# Fitting a minibinder to a Trichuris acyl carrier protein

This site poses a mixed chemical problem. Nonpolar side chains, which tend to escape water, lie among aspartates and glutamates, which are costly to bury without a partner. How does a small helical binder accommodate both?

The target, acyl carrier protein from Trichuris: MPKAGRVFFGHKPPYTMKTVRDRVLLVLQLYDKINPDKLTLSSHFTNDLGLDSLDQVEVIMAMEEEFGFEIPPADGELLMTPGDIVKYVCRKEDVYE

The starting minibinder, 79 residues long: QLFLGLSGGSKSERKAEMLAMLKEAYIEQWENYRRMRRILREEDDDDDEEAKEEYEELRKIFREALKEIDRAKKEVKAQ

Predicted structure:
């Protein structure tokens, strides 16, 4: 049995801003319509990366699957860059550094 | 005519109302897509070609619906 304390048995380790960022970028790099050479935290999904609105919905849904919580569409429609997603996830998971 | 002003409100108010309606339509389509995709994935076998075709048809339907909303939003903003 793992020891009691701040570490939880059988669950993902606590997030950091770096791990959230790395996982967001990894999910996006796996999306076949995204050119990895154009992918930055500030790249706009529709304007810079060429995604349409369904692609953006699917990206957000992939993030829901990756991080294990639902993103209401009213929130999701405002997430236009990978940086927006990182900020949103960090806020939801109480990650500040 | 005064009736035109009263019936339509200001141009800025009509534009904001139309954008709000389009935002609600977008949210509804997103929730509908999430719900239907989840149903199809729960019932799908990875080897079932008919299920894959149903999934792609679902994507096509929602892609076109969202394109129409985006087009209407652009038309409203251009006014």
């Amino acid at each position: 049995m793992p020891k009691a304390g701040r570490v939880f048995f059988g669950h993902k380790p606590p997030y950091t801003m770096k791990t959230v960022r790395d996982r967001v970028l990894l999910v996006l790099q796996l999306y076949d319509k995204i050119n990895p050479d154009k992918l930055t935290l500030s790249s706009h999904f529709t304007n810079d990366l060429g995604l349409d609105s369904l692609d953006q919905v699917e990206v957000i849904m992939a993030m829901e699957e990756e991080f294990g919580f639902e993103i209401p569409p009213a929130d999701g429609e405002l997430l236009m860059t990978p940086g927006d997603i990182v900020k949103y996830v960090c806020r939801k998971e109480d990650v500040y550094e | 005519q005064l009736f035109l002003g009263l019936s339509g409100g200001s141009k800025s108010e009509r534009k904001a109302e139309m954008l709000a309606m389009l935002k609600e339509a977008y949210i509804e389509q997103w929730e509908n897509y999430r719900r239907m995709r989840r149903i199809l994935r729960e019932e799908d076998d990875d080897d079932d070609e008919e299920a894959k075709e149903e999934y792609e048809e679902l994507r096509k339907i929602f892609r076109e619906a969202l394109k129409e909303i985006d087009r209407a939003k652009k038309e409203v903003k251009a006014q």

Every structure and binding outcome here comes from computation, not experiment. All replacements are in the binder, and each trial is compared with the reference, the best design so far.

## Arginines at the acidic rim

Trial 1. Binder Arg34, on helix 1, touches target Met61, pairs with Glu64 and hydrogen-bonds to the Ile71 backbone. Binder Leu66, on helix 2, rests on target Ser53 and Leu54. What happens to binding in R34M/L66E?

Prediction: It likely falls sharply. No reliable pose emerges. Losing arginine's polar bonds or putting charge beside a leucine could each be responsible.

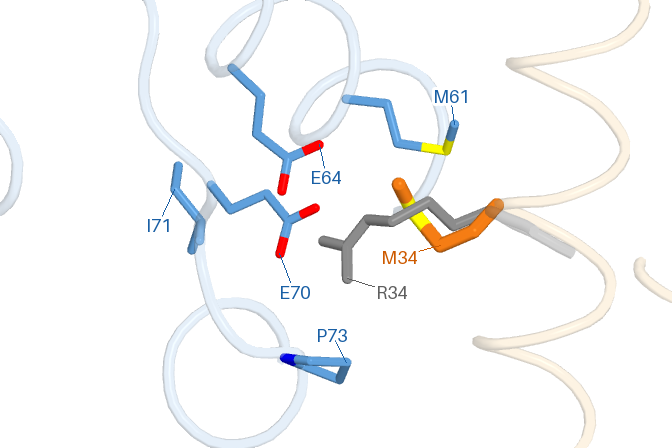
R34M laid onto the reference pose near target Met61, Glu64 and Ile71, with the old side chain gray, the new orange and target residues blue. Each close-up shows one of several predicted models, with close polar atoms joined by dashes; a bond that most other predictions lack is treated as absent in the text.

Trial 2. Binder Arg63, on helix 2, forms salt bridges with target Asp52 and Asp55 and touches Leu54, close to the like-charged Lys33. Should R63N go into affinity maturation?

Prediction: No; it seems to undermine binding severely. Asparagine keeps the Leu54 contact and hydrogen-bonds to Asp52, but one neutral bond probably cannot replace two salt bridges.

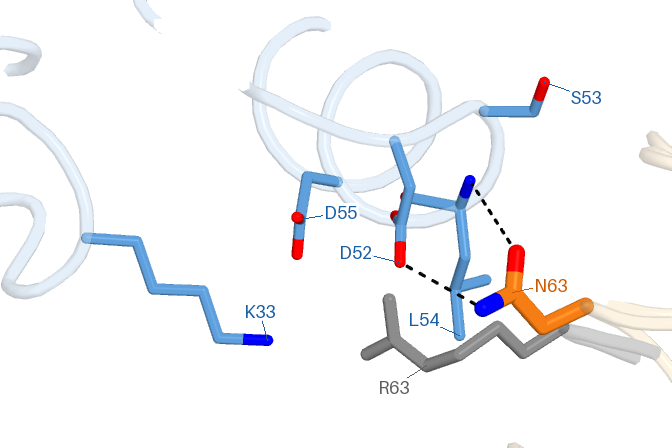
R63N near target Asp52, Leu54 and Asp55.

Trial 3. Binder Glu31 touches target Pro73, while Arg63 spans the two aspartates. Is binding lost with E31Y/R63Q?

Prediction: Yes, it declines steeply. Tyrosine still touches Pro73, and glutamine behaves like asparagine. The missing bridges are a plausible cause, though the replacements are not separated.

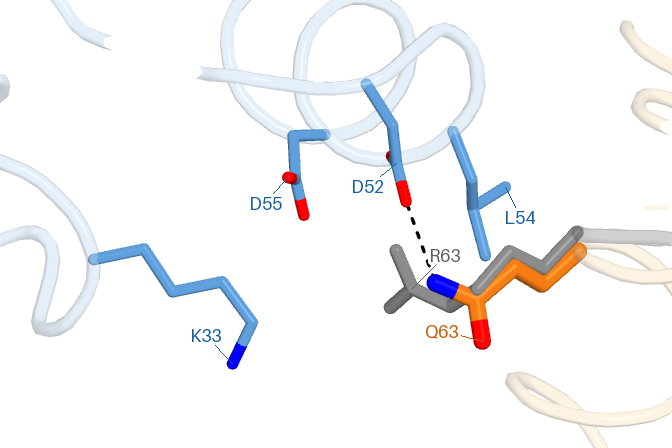
R63Q near target Asp52, Leu54 and Asp55.

## The face of helix 1

Trial 4. Binder Trp30 lies against target Val57, Ile60, Pro73, Gly76 and Glu77. Binder Glu56 has no lasting partner on the target. How does W30M/E56K affect binding?

Prediction: It likely drops greatly. The complex cannot be placed with confidence. Methionine may cover too little surface, although the charge reversal could also contribute.

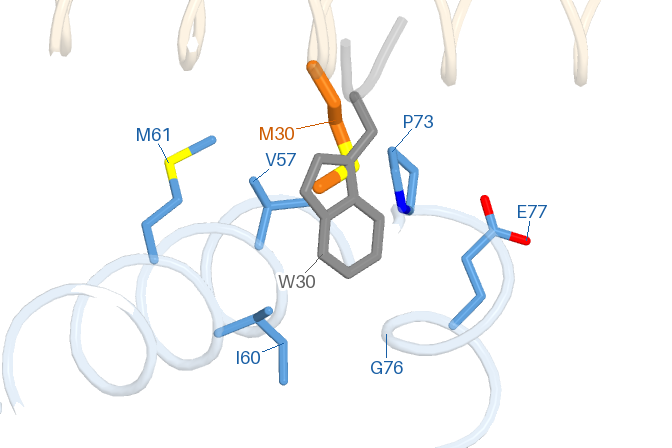
W30M near target Val57, Ile60 and Pro73.

Trial 5. Binder Asp70 hydrogen-bonds to target Ser53, while Trp30 covers the patch between Val57 and Pro73. Does W30T/D70M belong in the next round?

Prediction: No; binding seems much weaker. Threonine reaches only Val57 and Pro73, and methionine merely grazes Ser53. Lost packing and the lost hydrogen bond may both matter.

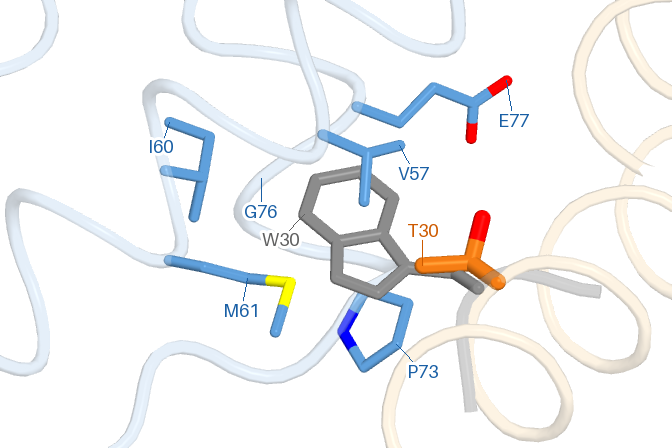
W30T near target Val57, Ile60 and Pro73.

Trial 6. Binder Arg38 forms a salt bridge with target Glu70. Is binding lost with R38E?

Prediction: Yes, it declines markedly. There is no dependable pose to inspect, but a glutamate facing another glutamate would plausibly be repelled.

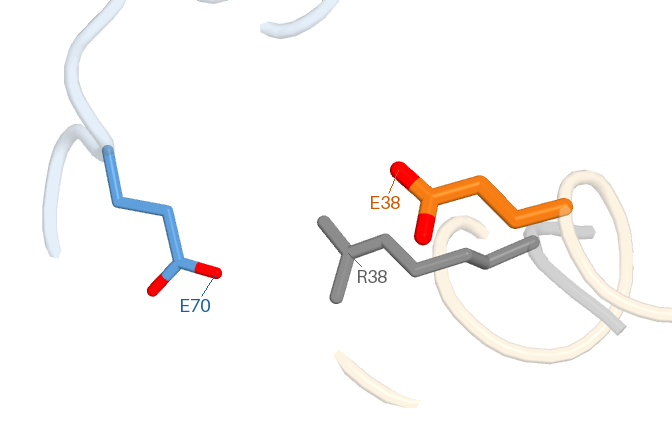
R38E laid onto the reference pose beside target Glu70.

Trial 7. Binder Ile27 nestles against target Pro73 and Ala74. What happens to binding in I27K?

Prediction: It likely goes far down. The modelled placement is unreliable. Even on an acidic target, a positive charge probably suits this small nonpolar surface poorly.

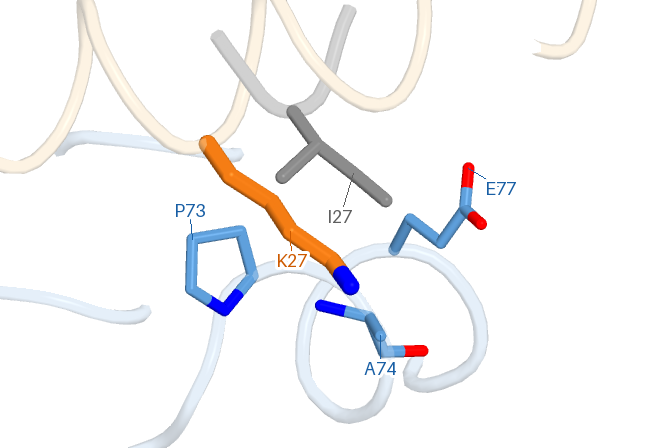
I27K laid onto the reference pose near target Pro73 and Ala74.

## Around target Leu54 and Val57

Trial 8. Binder Tyr33, on helix 1, touches target Leu54, Glu58 and Met61, and hydrogen-bonds to Glu58. Should Y33F go into affinity maturation?

Prediction: Yes; it seems to boost binding. Phenylalanine keeps those neighbours and adds target Val57, while binder Tyr55 now hydrogen-bonds to Glu58. Without its hydroxyl, the ring may settle better among nonpolar side chains. Y33F is carried forward in the new reference.

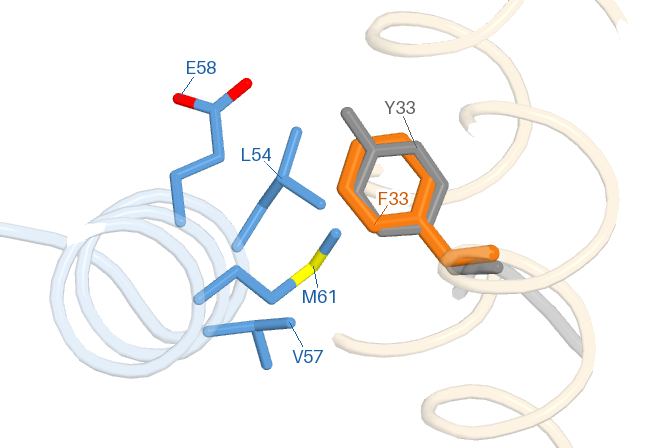
Y33F near target Leu54, Val57, Glu58 and Met61.

Trial 9. Binder Lys23, on helix 1, pairs with target Glu77, which Trp30 also touches. Is binding lost with K23R/W30M?

Prediction: Yes, it falls heavily. Arginine preserves the salt bridge, but methionine reaches only Val57 and Pro73, making position 30 the likelier cause.

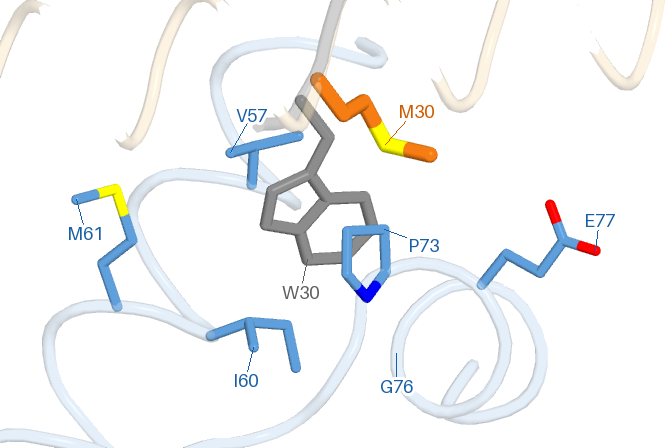
W30M near target Val57, Pro73 and Glu77.

Trial 10. Binder Phe33 now covers target Leu54, Val57, Glu58 and Met61, and Arg63 still bridges the aspartates. What does F33L/R63E do to binding?

Prediction: It likely weakens greatly. No convincing pose results. Glutamate could repel both aspartates, so leucine cannot be judged separately.

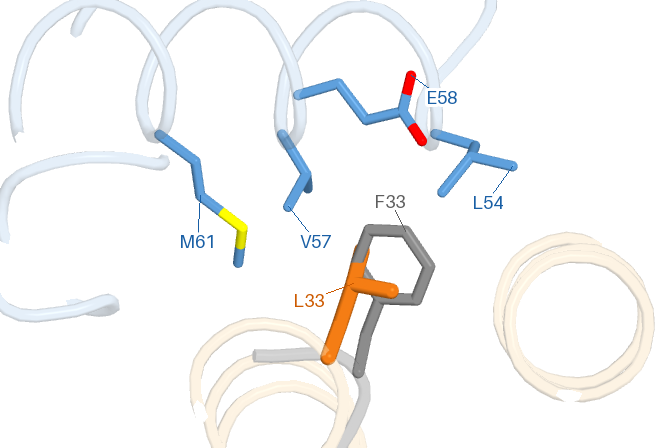
F33L near target Leu54, Val57 and Met61.

Trial 11. Binder Phe62, on helix 2, only brushes target Leu54. Is F62N worth taking forward?

Prediction: No; it seems to damage binding badly. The pose becomes uncertain, which so slight a contact does not explain. The ring may support the binder's own helical packing.

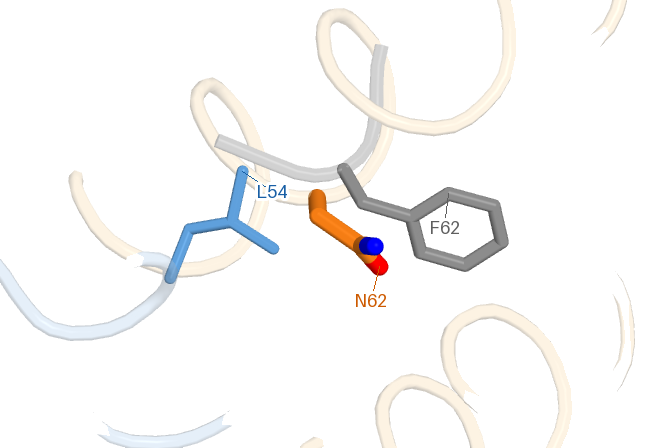
F62N laid onto the reference pose beside target Leu54.

Trial 12. Binder Phe33 reaches target Val57, and Arg63 engages target Asp52 and Asp55. Is binding lost with F33Y/R63K?

Prediction: Yes, by a wide margin. Tyrosine regains its Glu58 hydrogen bond but gives up Val57, and lysine bridges only Asp52. Both may contribute; lysine lacks arginine's broad, forked tip for engaging two acids.

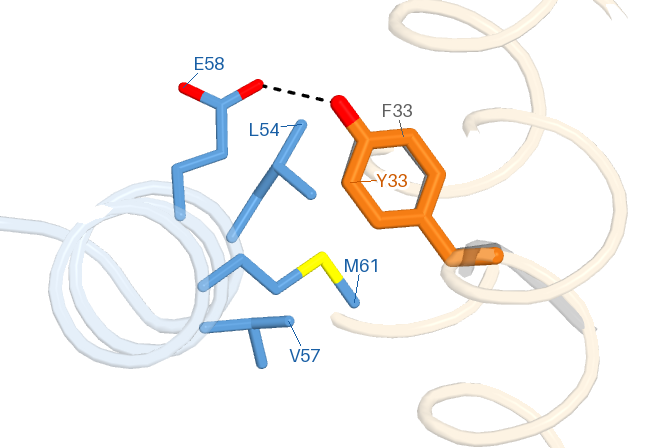
F33Y near target Leu54, Val57, Glu58 and Met61.

## Target Glu77 and its neighbours

Trial 13. Binder Lys23 pairs with target Glu77, while binder Lys67, on helix 2, has no steady target contact. What happens to binding in K23R/K67N?

Prediction: It likely goes up. Arginine keeps the bridge and also packs against Glu77, and asparagine grazes target Asp52. Binder Arg34 takes over the target Glu70 bridge from Arg38. The added packing may help, but neither replacement is tested alone. Both join Y33F in the reference.

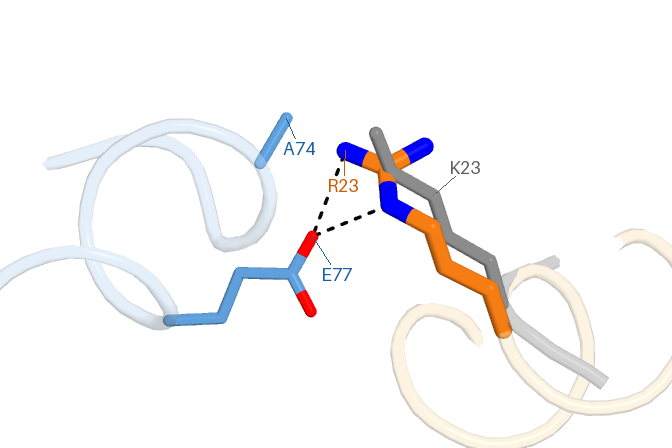
K23R near target Ala74 and Glu77.

Trial 14. Binder Trp30 still spans its broad patch, and Phe62 just reaches target Leu54. Should W30M/F62N enter the next round?

Prediction: No; it seems to undermine binding drastically. No trustworthy pose is found, consistent with the large predicted loss for F62N alone.

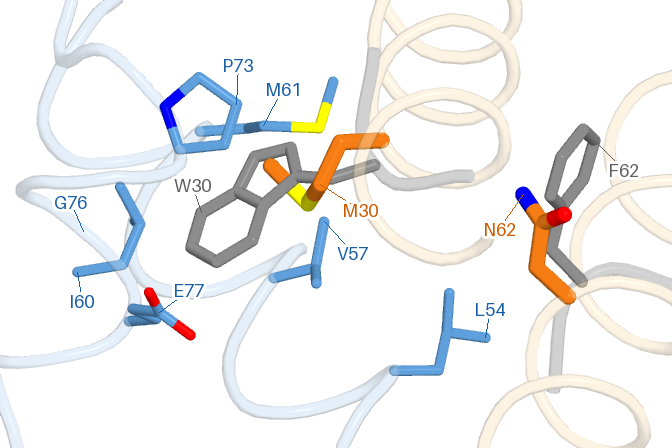
W30M/F62N laid onto the reference pose near target Leu54, Val57 and Pro73.

Trial 15. Binder Leu58, on helix 2, makes no persistent target contact, whereas Trp30 is closely surrounded. Is binding lost with W30M/L58I?

Prediction: Yes, it declines sharply. Isoleucine likewise finds no partner, and methionine retains only target Val57 and Pro73, again suggesting an underfilled patch.

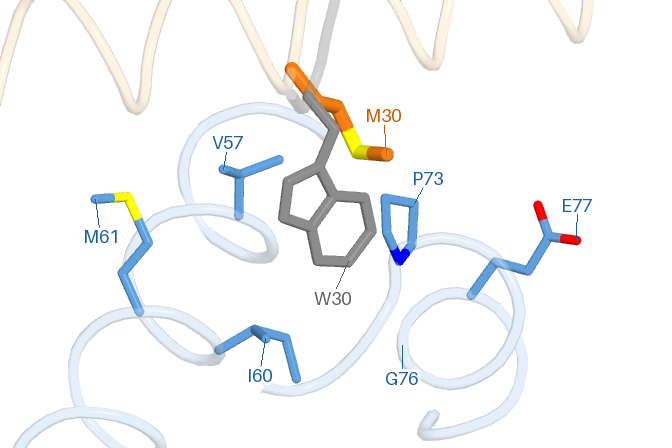
W30M near target Val57, Ile60 and Pro73.

Trial 16. Binder Trp30 reaches from target Val57 and Ile60 across to Glu77. What happens to binding with W30M alone?

Prediction: It likely goes far down. Contacts with target Ile60, Gly76 and Glu77 vanish, and binder Ile27 leaves target Ala74. This isolates position 30: being nonpolar is apparently insufficient without the breadth of tryptophan's rings.

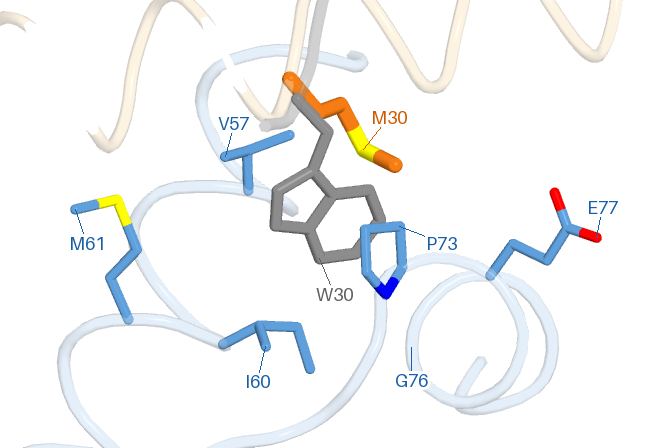
W30M near target Ile60, Gly76 and Glu77.

## Helix 2 and the acidic patch

Trial 17. Binder Arg59 lies along target Leu54 and Glu58, forming a salt bridge with the latter. Should R59E go into affinity maturation?

Prediction: No; it seems to weaken binding. Glutamate only skims target Lys33 and Leu54, and the binder shifts, with Trp30 trading target Val57 for Leu54. Repulsion from Glu58 may drive the movement.

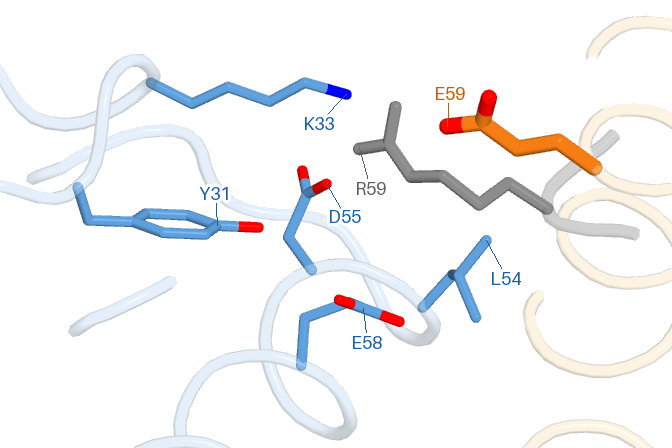
R59E near target Lys33, Leu54 and Glu58.

Trial 18. Binder Arg63 still pairs with target Asp52 and Asp55. Is binding lost with R63H?

Prediction: Yes, it drops steeply. Histidine hydrogen-bonds to Asp52 and touches Leu54. Binder Arg59 picks up Asp55, but this apparently cannot compensate for a shorter, mostly neutral side chain at 63.

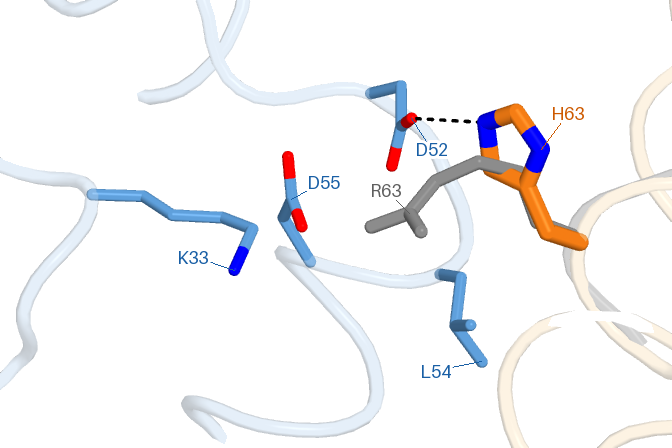
R63H near target Asp52, Leu54 and Asp55.

## What this target wants

The best design overall, K23R/Y33F/K67N, has a confidently modelled interface and is predicted to bind better than the start.

Its sequence: QLFLGLSGGSKSERKAEMLAMLREAYIEQWENFRRMRRILREEDDDDDEEAKEEYEELRKIFREALNEIDRAKKEVKAQ

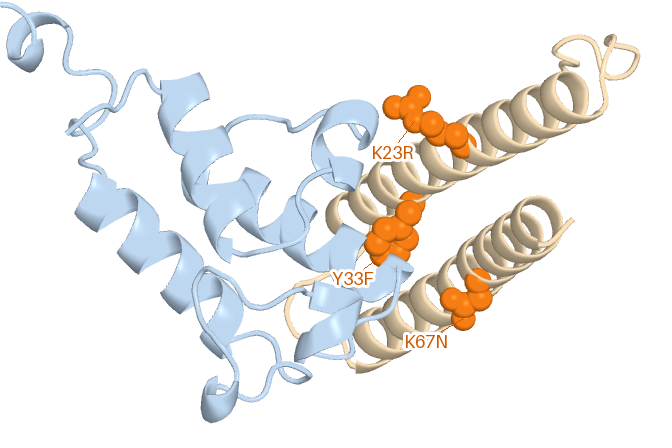
The final complex, with the target pale blue, the binder pale orange and the K23R/Y33F/K67N side chains as orange spheres.

The predictions favor a nonpolar centre on binder helix 1: broad Trp30 over target Val57, Ile60 and Pro73, Phe33 rather than tyrosine against Leu54, Val57 and Met61, and Ile27 on Pro73 and Ala74. They also favor keeping binder Phe62, perhaps for structural support.

Around that centre, they favor arginines facing the target's acids, notably binder Arg63 across Asp52 and Asp55, and Arg59 at Glu58. Binder Arg23 with Asn67 is supported only as a pair. Binder Arg34, Leu66 and Asp70 are reasonable to keep, although none is tested alone.

The predictions argue against shrinking binder position 30, putting lysine at 27 or asparagine at 62, placing acids at 38 or 59, and giving up arginine at 63.